# Substitutions in a minibinder against bacterial 3-dehydroquinate dehydratase

The target is a bacterial 3-dehydroquinate dehydratase.

Target sequence: MKKILLLNGPNLNLLGKREPGIYGEQTLRDLETRMKKIGEQNGVEITCFQSNHEGSLIDRLHQANEENYDGIIFNPGAYTHYSYAIRDAIAGISVPVIEVHISNIHARESFRHVSVTAPVTKGQIVGLGLKGYELAFEALLELAKERRSYGEN

Starting minibinder sequence: DFDDMRLTIGEDKNGNLFVHLEIGFEKEEEALKEMEKYIKIFKKFFSEEEVEELRKQMLKQIKEHYEKQ

Predicted structure:
């Protein structure tokens, strides 16, 4: 395993500045710095991208696939609940995606209970705060060990 | 039509961990094998008591899934 993409959708650029009771006070930059450090400690390059634009997120998913990334940690923000375009982008790539949400979207407003993206991912992590990103990283590491051991991609 | 297992893990409003499985494996032994991989990961993040609770939840869901087939 060499390269993992940390992908954050709309409004995650406001992490640490908005709704600290739900999302805490750490910023997106704090998260990115921590994740890059964890990646480095495990011999993995973590690259980070955040966008409020659906098309930019789709293009970045495609690019990670073309560049042979080993995994994607993706918080799609609100696009989780209605973006079939992002769902199709995830389904159309061979790079495993783990979906992460800082809050428990299943315990909030009813419109957040549905994830149209989760069914095409390897799994979903909700309501564990920023620790959820670290759990996603560990899950991707374990998947990579299996692929190398069995020669499967 | 889906030959895999998908996991959702989270924390409810009371701080209790929950897990939900979407099971597509034809055979129960494949689902049990996949469960043990998740348990290995969870041991790095959660207490022994929390991991055992997650294991119980997964085992219940796996057993119920294959009993209803």
């Amino acid at each position: 395993m060499k390269k993992i993409l940390l992908l954050n959708g709309p409004n995650l650029n406001l992490l640490g500045k908005r709704e600290p009771g739900i999302y805490g006070e750490q910023t997106l930059r704090d998260l990115e710095t921590r994740m890059k450090k964890i990646g480095e400690q495990n011999g993995v390059e973590i690259t980070c991208f955040q966008s409020n634009h659906e098309g930019s997120l789709i293009d970045r998913l495609h690019q990670a696939n073309e560049e042979n990334y080993d995994g994607i940690i993706f918080n799609p923000g609100a696009y989780t609940h209605y973006s079939y375009a992002i769902r199709d982008a995830i389904a159309g790539i061979s790079v495993p995606v783990i979906e992460v949400h800082i809050s428990n979207i299943h315990a909030r407003e009813s419109f957040r209970h549905v994830s149209v993206t989760a069914p095409v991912t390897k799994g979903q992590i909700v309501g564990l705060g920023l620790k959820g990103y670290e759990l996603a990283f560990e899950a991707l590491l374990e998947l990579a060990k299996e692929r190398r051991s069995y020669g499967e991609n | 039509d889906f030959d895999d297992m998908r996991l959702t893990i989270g924390e409810d409003k009371n701080g209790n961990l929950f897990v939900h499985l979407e099971i597509g494996f034809e055979k129960e032994e494949e689902a049990l094998k996949e469960m043990e991989k998740y348990i290995k990961i969870f041991k790095k993040f959660f207490s022994e008591e929390e991991v055992e609770e997650l294991r119980k939840q997964m085992l219940k869901q796996i057993k119920e899934h294959y009993e209803k087939q």

All structures and binding outcomes here are computed predictions, not measurements.

## 1. Mutant L7V

L7V, in the binder's first strand, raises predicted affinity. Both leucine and valine pair with target Q124 through backbone hydrogen bonding, so the contacts do not explain the gain. Valine branches at its β carbon and generally suits strands, which may help hold this segment in its pairing conformation. L7V is carried forward into the parent sequence, the best design so far, from which each new mutant is made and against which it is compared.

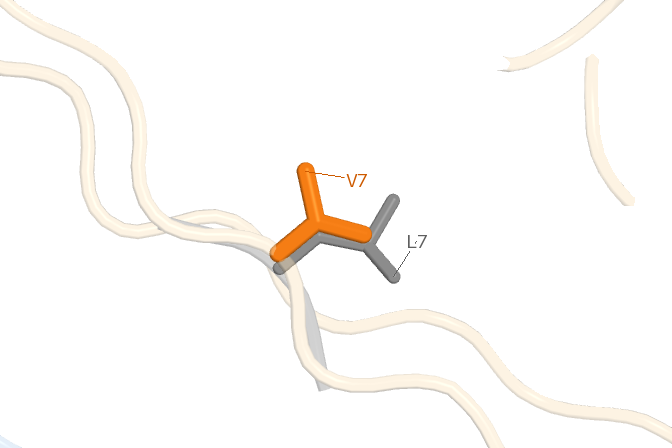
L7V, with the old side chain in gray and the new one in orange; target residues, blue in the close-ups, are too distant to appear here. Here and below, any dashes link polar atoms that lie close in one sampled model; some don't hold up in repeat predictions, and the text doesn't count them.

## 2. Mutant D4E, I9T, F18V

With D4E, I9T and F18V together, computed binding goes down sharply. The binder's loop residue 4 keeps its salt bridge to target K122. In the first strand, T9 preserves backbone pairing with target Q124 and V126 but loses the packing that isoleucine makes against I125. In the second strand, V18 no longer reaches target V126. The loss of these hydrophobic contacts is a plausible cause, although binder R6 also loosens its hold on target A118 and P119.

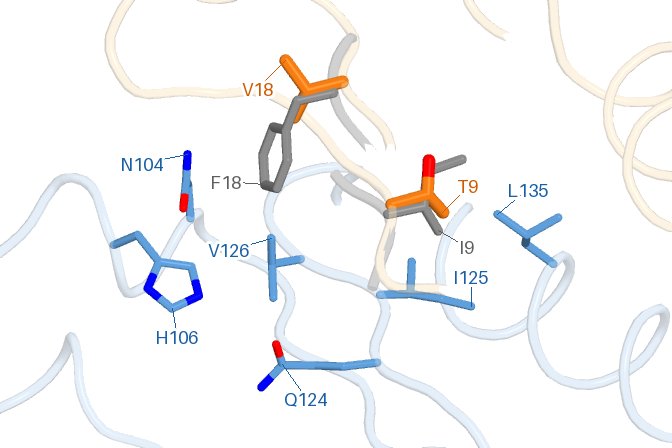
I9T and F18V, shown with target N104, H106, Q124, I125, V126 and L135.

## 3. Mutant D12E, K13E, F18W, K37E

The combination of D12E, K13E, F18W and K37E is strongly disfavored by the calculation. Binder positions 12 and 13 make little or no target contact in either form, while W18 keeps target V126 and adds H106. In the first helix, K37E removes a salt bridge to target E146 and puts a negative charge near E142, which also loses its bridge to binder K40. Repulsion from this acidic surface probably contributes, though the substitution is not tested alone.

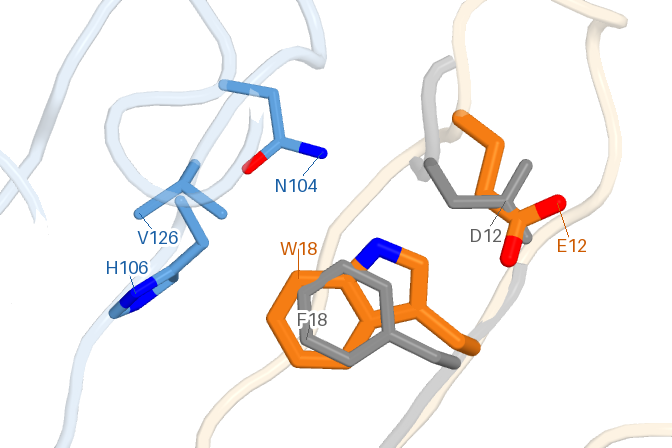
F18W and D12E, shown with target N104, H106 and V126.

## 4. Mutant F45Y

Predicted affinity falls steeply with F45Y. In the parent sequence, this first-helix phenylalanine rests against target K131, E134, L135 and E138. Tyrosine gains a hydrogen bond to the backbone of target E134 but loses contact with K131. Because the only chemical difference is a hydroxyl group, the site appears to suit an unsubstituted ring. A new hydrogen bond may not repay the cost of shifting the ring or stripping water from a polar group.

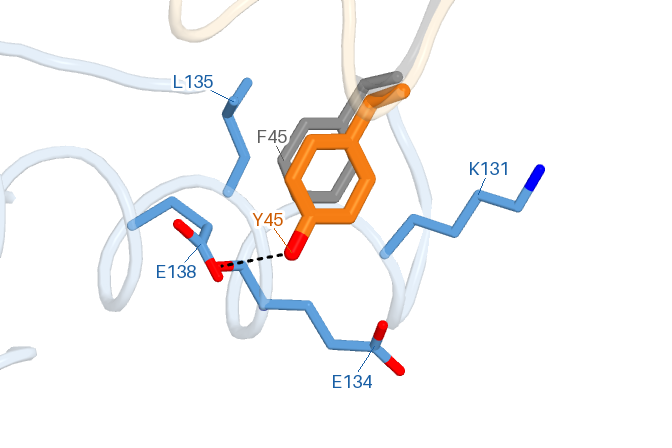
F45Y among target K131, E134, L135 and E138.

## 5. Mutant E34Q, K37L, Y38D, F42K

E34Q, K37L, Y38D and F42K, all in the first helix, are predicted to weaken binding greatly. Q34 gives up the salt bridge to target K122, and L37 still lies against target E146 but cannot pair with its charge. Binder Y38 and F42 only graze target K122 and L135, respectively, and their charged replacements make no lasting contact. Besides removing salt bridges, this set may disturb the packing of the helix by trading aromatic rings for charges.

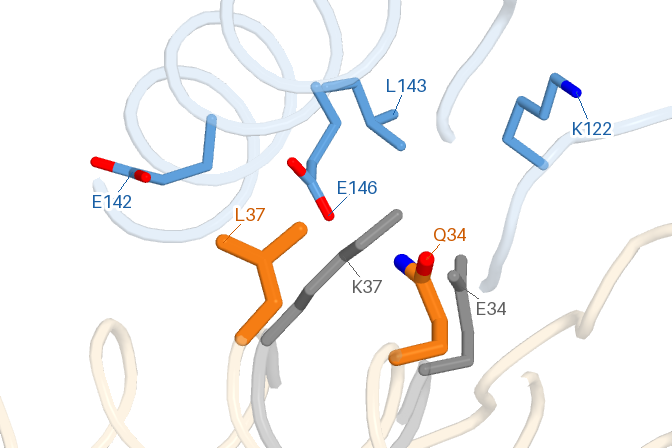
K37L and E34Q, shown with target K122, E142, L143 and E146.

## 6. Mutant E11I, E34Y, F45L, F46R

Together, E11I, E34Y, F45L and F46R are expected to hurt binding severely. In the parent sequence, E11 hydrogen bonds through its backbone to target N104 and V126, and E34 pairs with target K122. Binder F45 and the adjacent loop residue F46 both cover target L135. The mutant cannot be placed reliably on the target, so its contacts are unknown. Removing both rings from around target L135 is one possible cause.

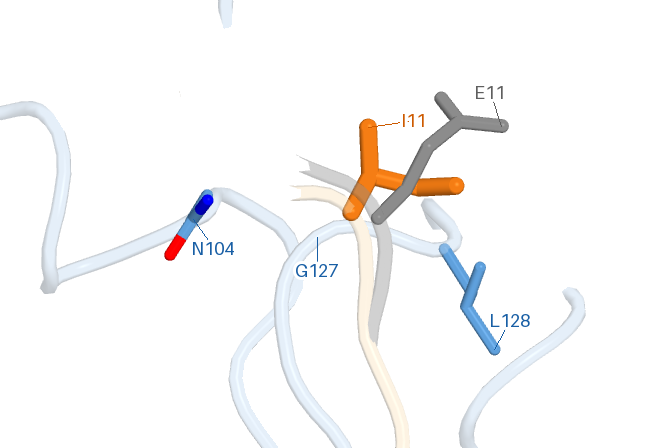
E11I, shown with target N104, G127 and L128.

## 7. Mutant R6K, E11D, F18M, K44E

Computed binding drops far below that of the parent sequence with R6K, E11D, F18M and K44E. In the first strand, R6 hydrogen bonds to the backbone of target A118, P119 and T121, whereas lysine reaches only P119. D11 loses the bond to target N104, and M18 loses the packing against target V126. K44E turns a salt bridge with target E138 into a close approach of like charges. Any of these losses could contribute.

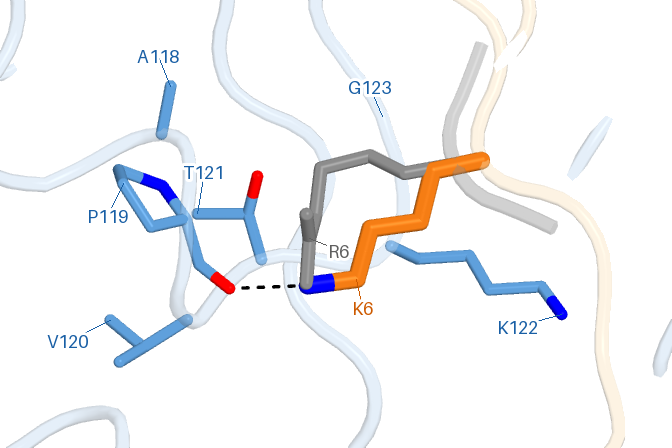
R6K beside the target segment from A118 to G123.

## 8. Mutant R6N

R6N alone causes a large fall in predicted affinity. Asparagine keeps the hydrogen bond to the backbone of target T121, but loses those to A118 and P119 and no longer lies against the proline. This single substitution shows that position 6 matters in its own right. Arginine's long side chain and broad guanidinium group probably let it span backbone carbonyls of the target loop that neither asparagine nor lysine can engage at once.

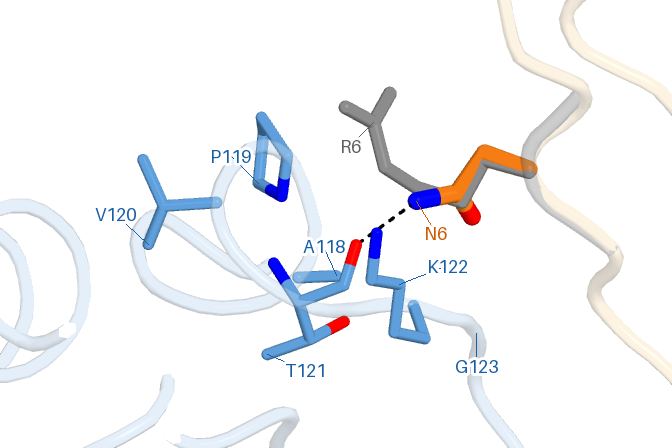
R6N beside the target segment from A118 to G123.

## 9. Mutant T8N, I9V, Y38E

The calculation heavily disfavors the set T8N, I9V and Y38E. In the parent sequence, T8 lies against target Q124, I9 contacts target I125 within the paired strand, and Y38 brushes target K122. No dependable model of the mutant complex emerges, so the loss cannot be assigned to a contact. Asparagine is a poorer strand former than threonine, and a charge at position 38 may unsettle the helix packing.

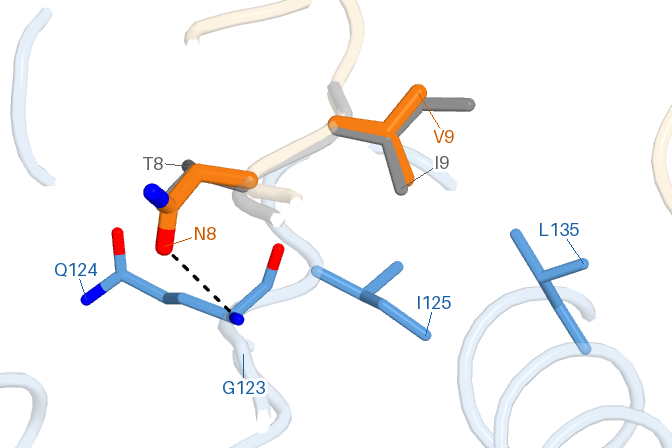
I9V and T8N, shown with target G123, Q124, I125 and L135.

## 10. Mutant I9L, E11D, K13E

I9L, E11D and K13E are predicted to weaken binding. Backbone pairing survives, but the side chain at binder position 9 exchanges target I125 for L128. D11 keeps its backbone hydrogen bonds and also meets target L128, while E13 only skims target A107. Binder R6 loses its bond to target A118. Leucine lacks β branching and may fit this strand position less well, although the accompanying substitutions leave that uncertain.

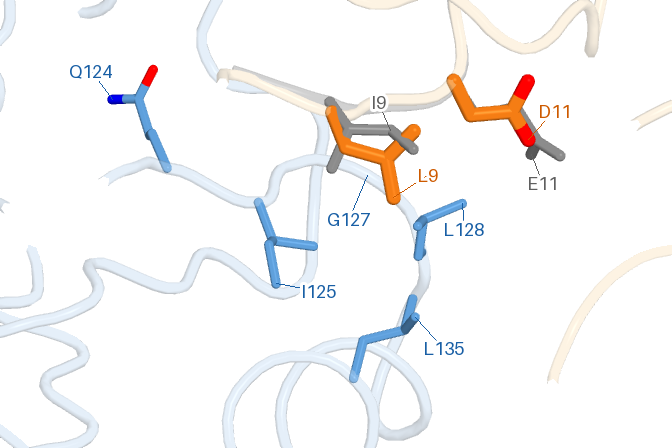
I9L and E11D, shown with target Q124, I125, G127, L128 and L135.

## 11. Mutant I9V, L32Y, E34M

Predicted affinity rises with I9V, L32Y and E34M. V9 retains both the backbone pairing and the contact with target I125, and position 32 stays off the interface. M34 gives up the salt bridge to target K122 and touches that residue and L143 only lightly. Elsewhere, binder Y38, K44 and F46 gain packing against target L143, E138 and L128, respectively.

The helix may therefore sit more snugly, though no single substitution can be credited. Valine is evidently acceptable at position 9, which suggests that the outcome of mutant 9 depends on T8N or Y38E. I9V, L32Y and E34M all join the parent sequence.

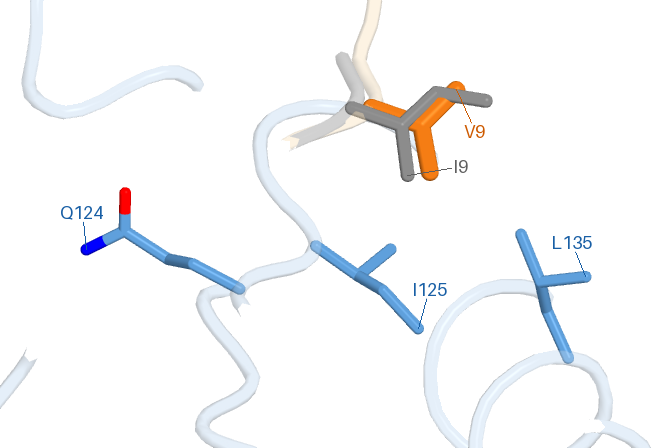
I9V, shown with target Q124, I125 and L135.

## 12. Mutant E29K

E29K leaves computed binding essentially unchanged. Neither glutamate nor lysine at this first-helix position makes a persistent target contact, which probably explains why a full charge reversal is tolerated. The substitution is not carried forward.

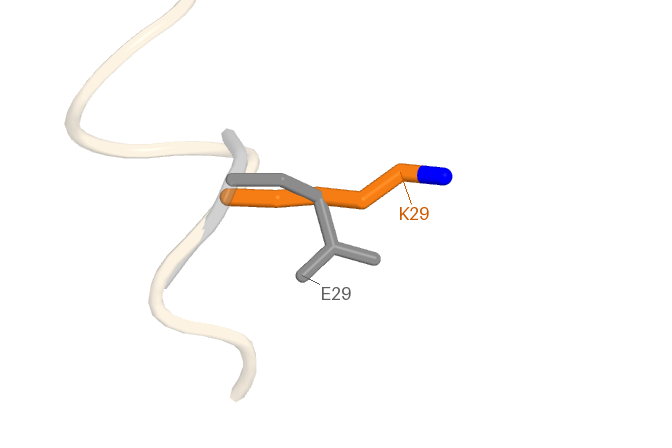
E29K, with no target residue near enough to be drawn.

## 13. Mutant D1E, D4L, R6Q, K40M

Combining D1E, D4L, R6Q and K40M sends computed binding sharply down. Position 1 remains out of contact. L4 loses the salt bridge to target K122, although binder D3 takes over that pairing, and M40 loses the bridge to target E142. Like asparagine, glutamine at position 6 bonds only to the backbone of target T121. The outcome agrees with a need for arginine there, but the other substitutions may add to the loss.

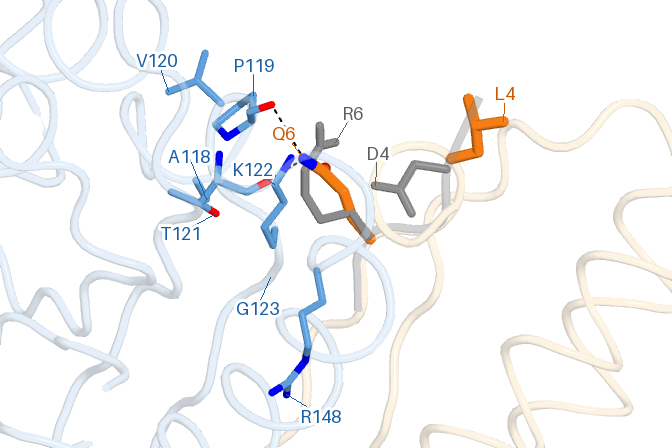
R6Q and D4L, shown with target A118 to G123 and R148.

## 14. Mutant V7Q, T8S, I41W

V7Q, T8S and I41W are expected to hurt binding greatly. In the parent sequence, V7 and T8 engage target Q124, and I41 nestles against E138, A139 and E142 on the target helix. The mutant's position on the target is too uncertain for contacts to be read. Tryptophan may be too bulky for the space between the helices, and the other substitutions both remove β branching from the pairing strand.

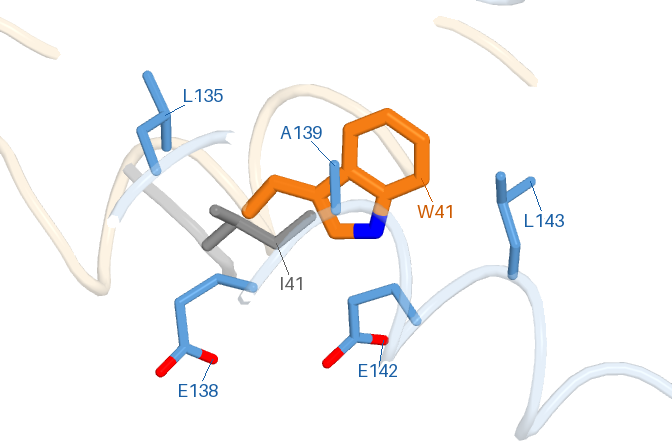
I41W, shown with target L135, E138, A139, E142 and L143.

## 15. Mutant D1S, N14D, K33R, F42Y

The set D1S, N14D, K33R and F42Y is favored by the calculation. Loop positions 1 and 14 have no stable target contact before or after. R33 forms a salt bridge with target E146 that lysine does not make, and Y42 turns a glancing contact with target L135 into packing. Binder R6 and V7 also gain contacts with target K122, and binder K37 forms a bridge to target E142.

The helix substitutions are the likelier contributors, but neither is isolated. The phenylalanine-to-tyrosine change that is disfavored at position 45 is at least tolerated at 42. All four substitutions enter the parent sequence.

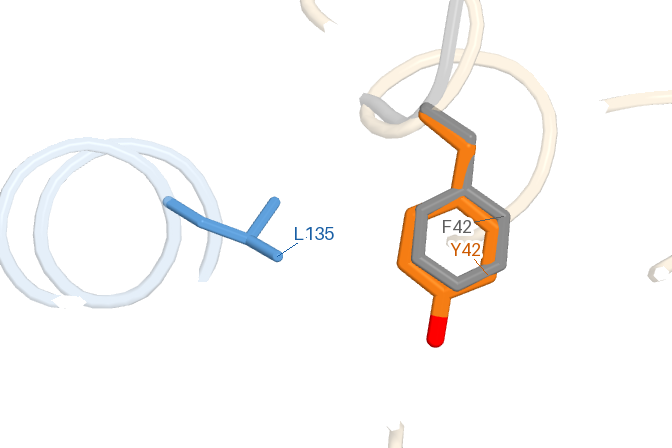
F42Y beside target L135.

## 16. Mutant F2N, E30D, E53A

Predicted affinity stays about level with F2N, E30D and E53A. These positions lie in the N-terminal loop, first helix and second helix, respectively, and none holds a target contact in either form. Hydrogen bonds from binder R6 to target T121 and from binder V7 to target K122 disappear, apparently at little cost. The parent sequence is retained.

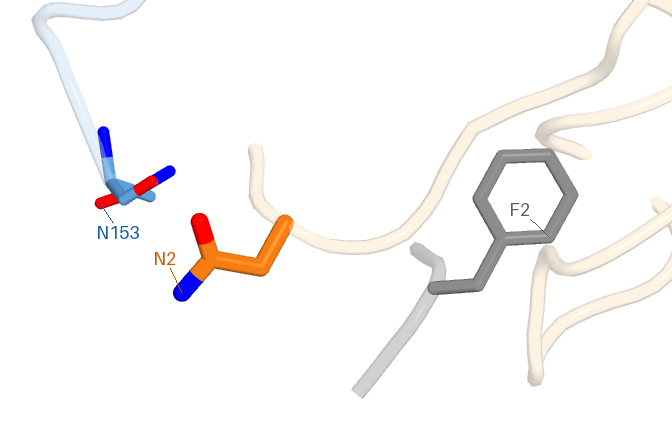
F2N near target N153, with the old binder superimposed on the new pose.

## 17. Mutant D4S, V9R, K40T

D4S, V9R and K40T are predicted to weaken binding severely. The substitutions remove the charges that pair with target K122 and E142, and put a long, charged side chain where valine meets target I125. The calculation finds no trustworthy arrangement of this complex. Arginine plausibly disrupts the hydrophobic center of the strand pairing, though its effect cannot be separated from the others. None of these substitutions is kept.

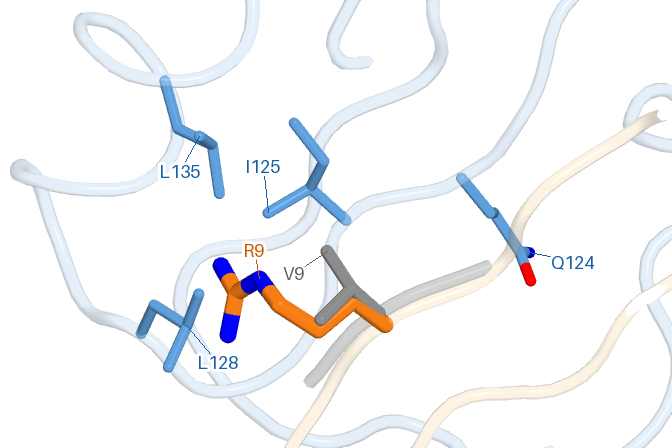
V9R with target Q124, I125, L128 and L135, the mutant superimposed on the pose of the parent sequence.

## Final design and the target's preferences

The best design overall is mutant 15, which carries D1S, L7V, I9V, N14D, L32Y, K33R, E34M and F42Y. Its predicted binding is far stronger than that of the starting design, and its interface is modelled with confidence.

Final sequence: SFDDMRVTVGEDKDGNLFVHLEIGFEKEEEAYRMMEKYIKIYKKFFSEEEVEELRKQMLKQIKEHYEKQ

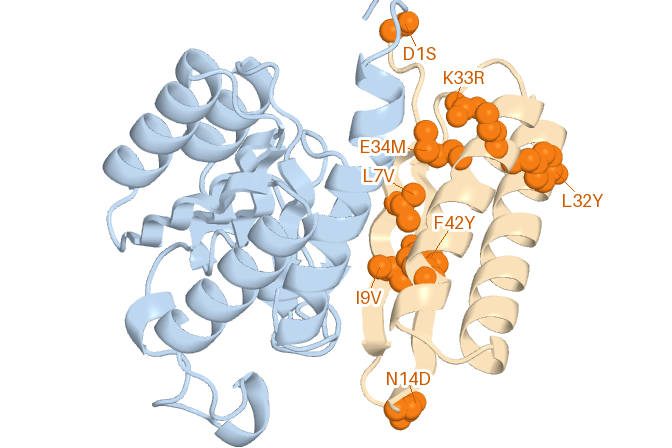
The whole final complex, with the target in pale blue, the binder in pale orange and side chains that differ from the start as orange spheres.

The predictions favor a binder that pairs a strand with the target backbone from K122 to V126, using binder positions 7, 9 and 11. Valine is preferred to leucine at 7, and position 9 appears to suit a β-branched hydrophobic residue against target I125. Arginine at 6 anchors the target loop from A118 to T121. Binder D4, T8 and F18 add contacts with target K122, Q124 and V126, respectively, although their importance is tested only in combinations.

The predictions also favor a helix that combines hydrophobic packing with positive charge. Binder M34 and Y38 cover target L143, binder I41 fits against target A139, and binder Y42, F45 and the loop residue F46 gather around target L135. Basic side chains at binder positions 33, 37, 40 and 44 complement the target's acidic row of E138, E142 and E146.

The clearest changes to avoid, each disfavored on its own, are shortening R6 to asparagine and adding a hydroxyl to F45. The combined mutants also argue against acidic residues at 37 or 44, charges at 38, 42 or 46, polar side chains at 9, and a very large ring at 41. Binder positions 2, 29, 30 and 53, which make no sustained target contact, accept the substitutions tried with little change in computed binding.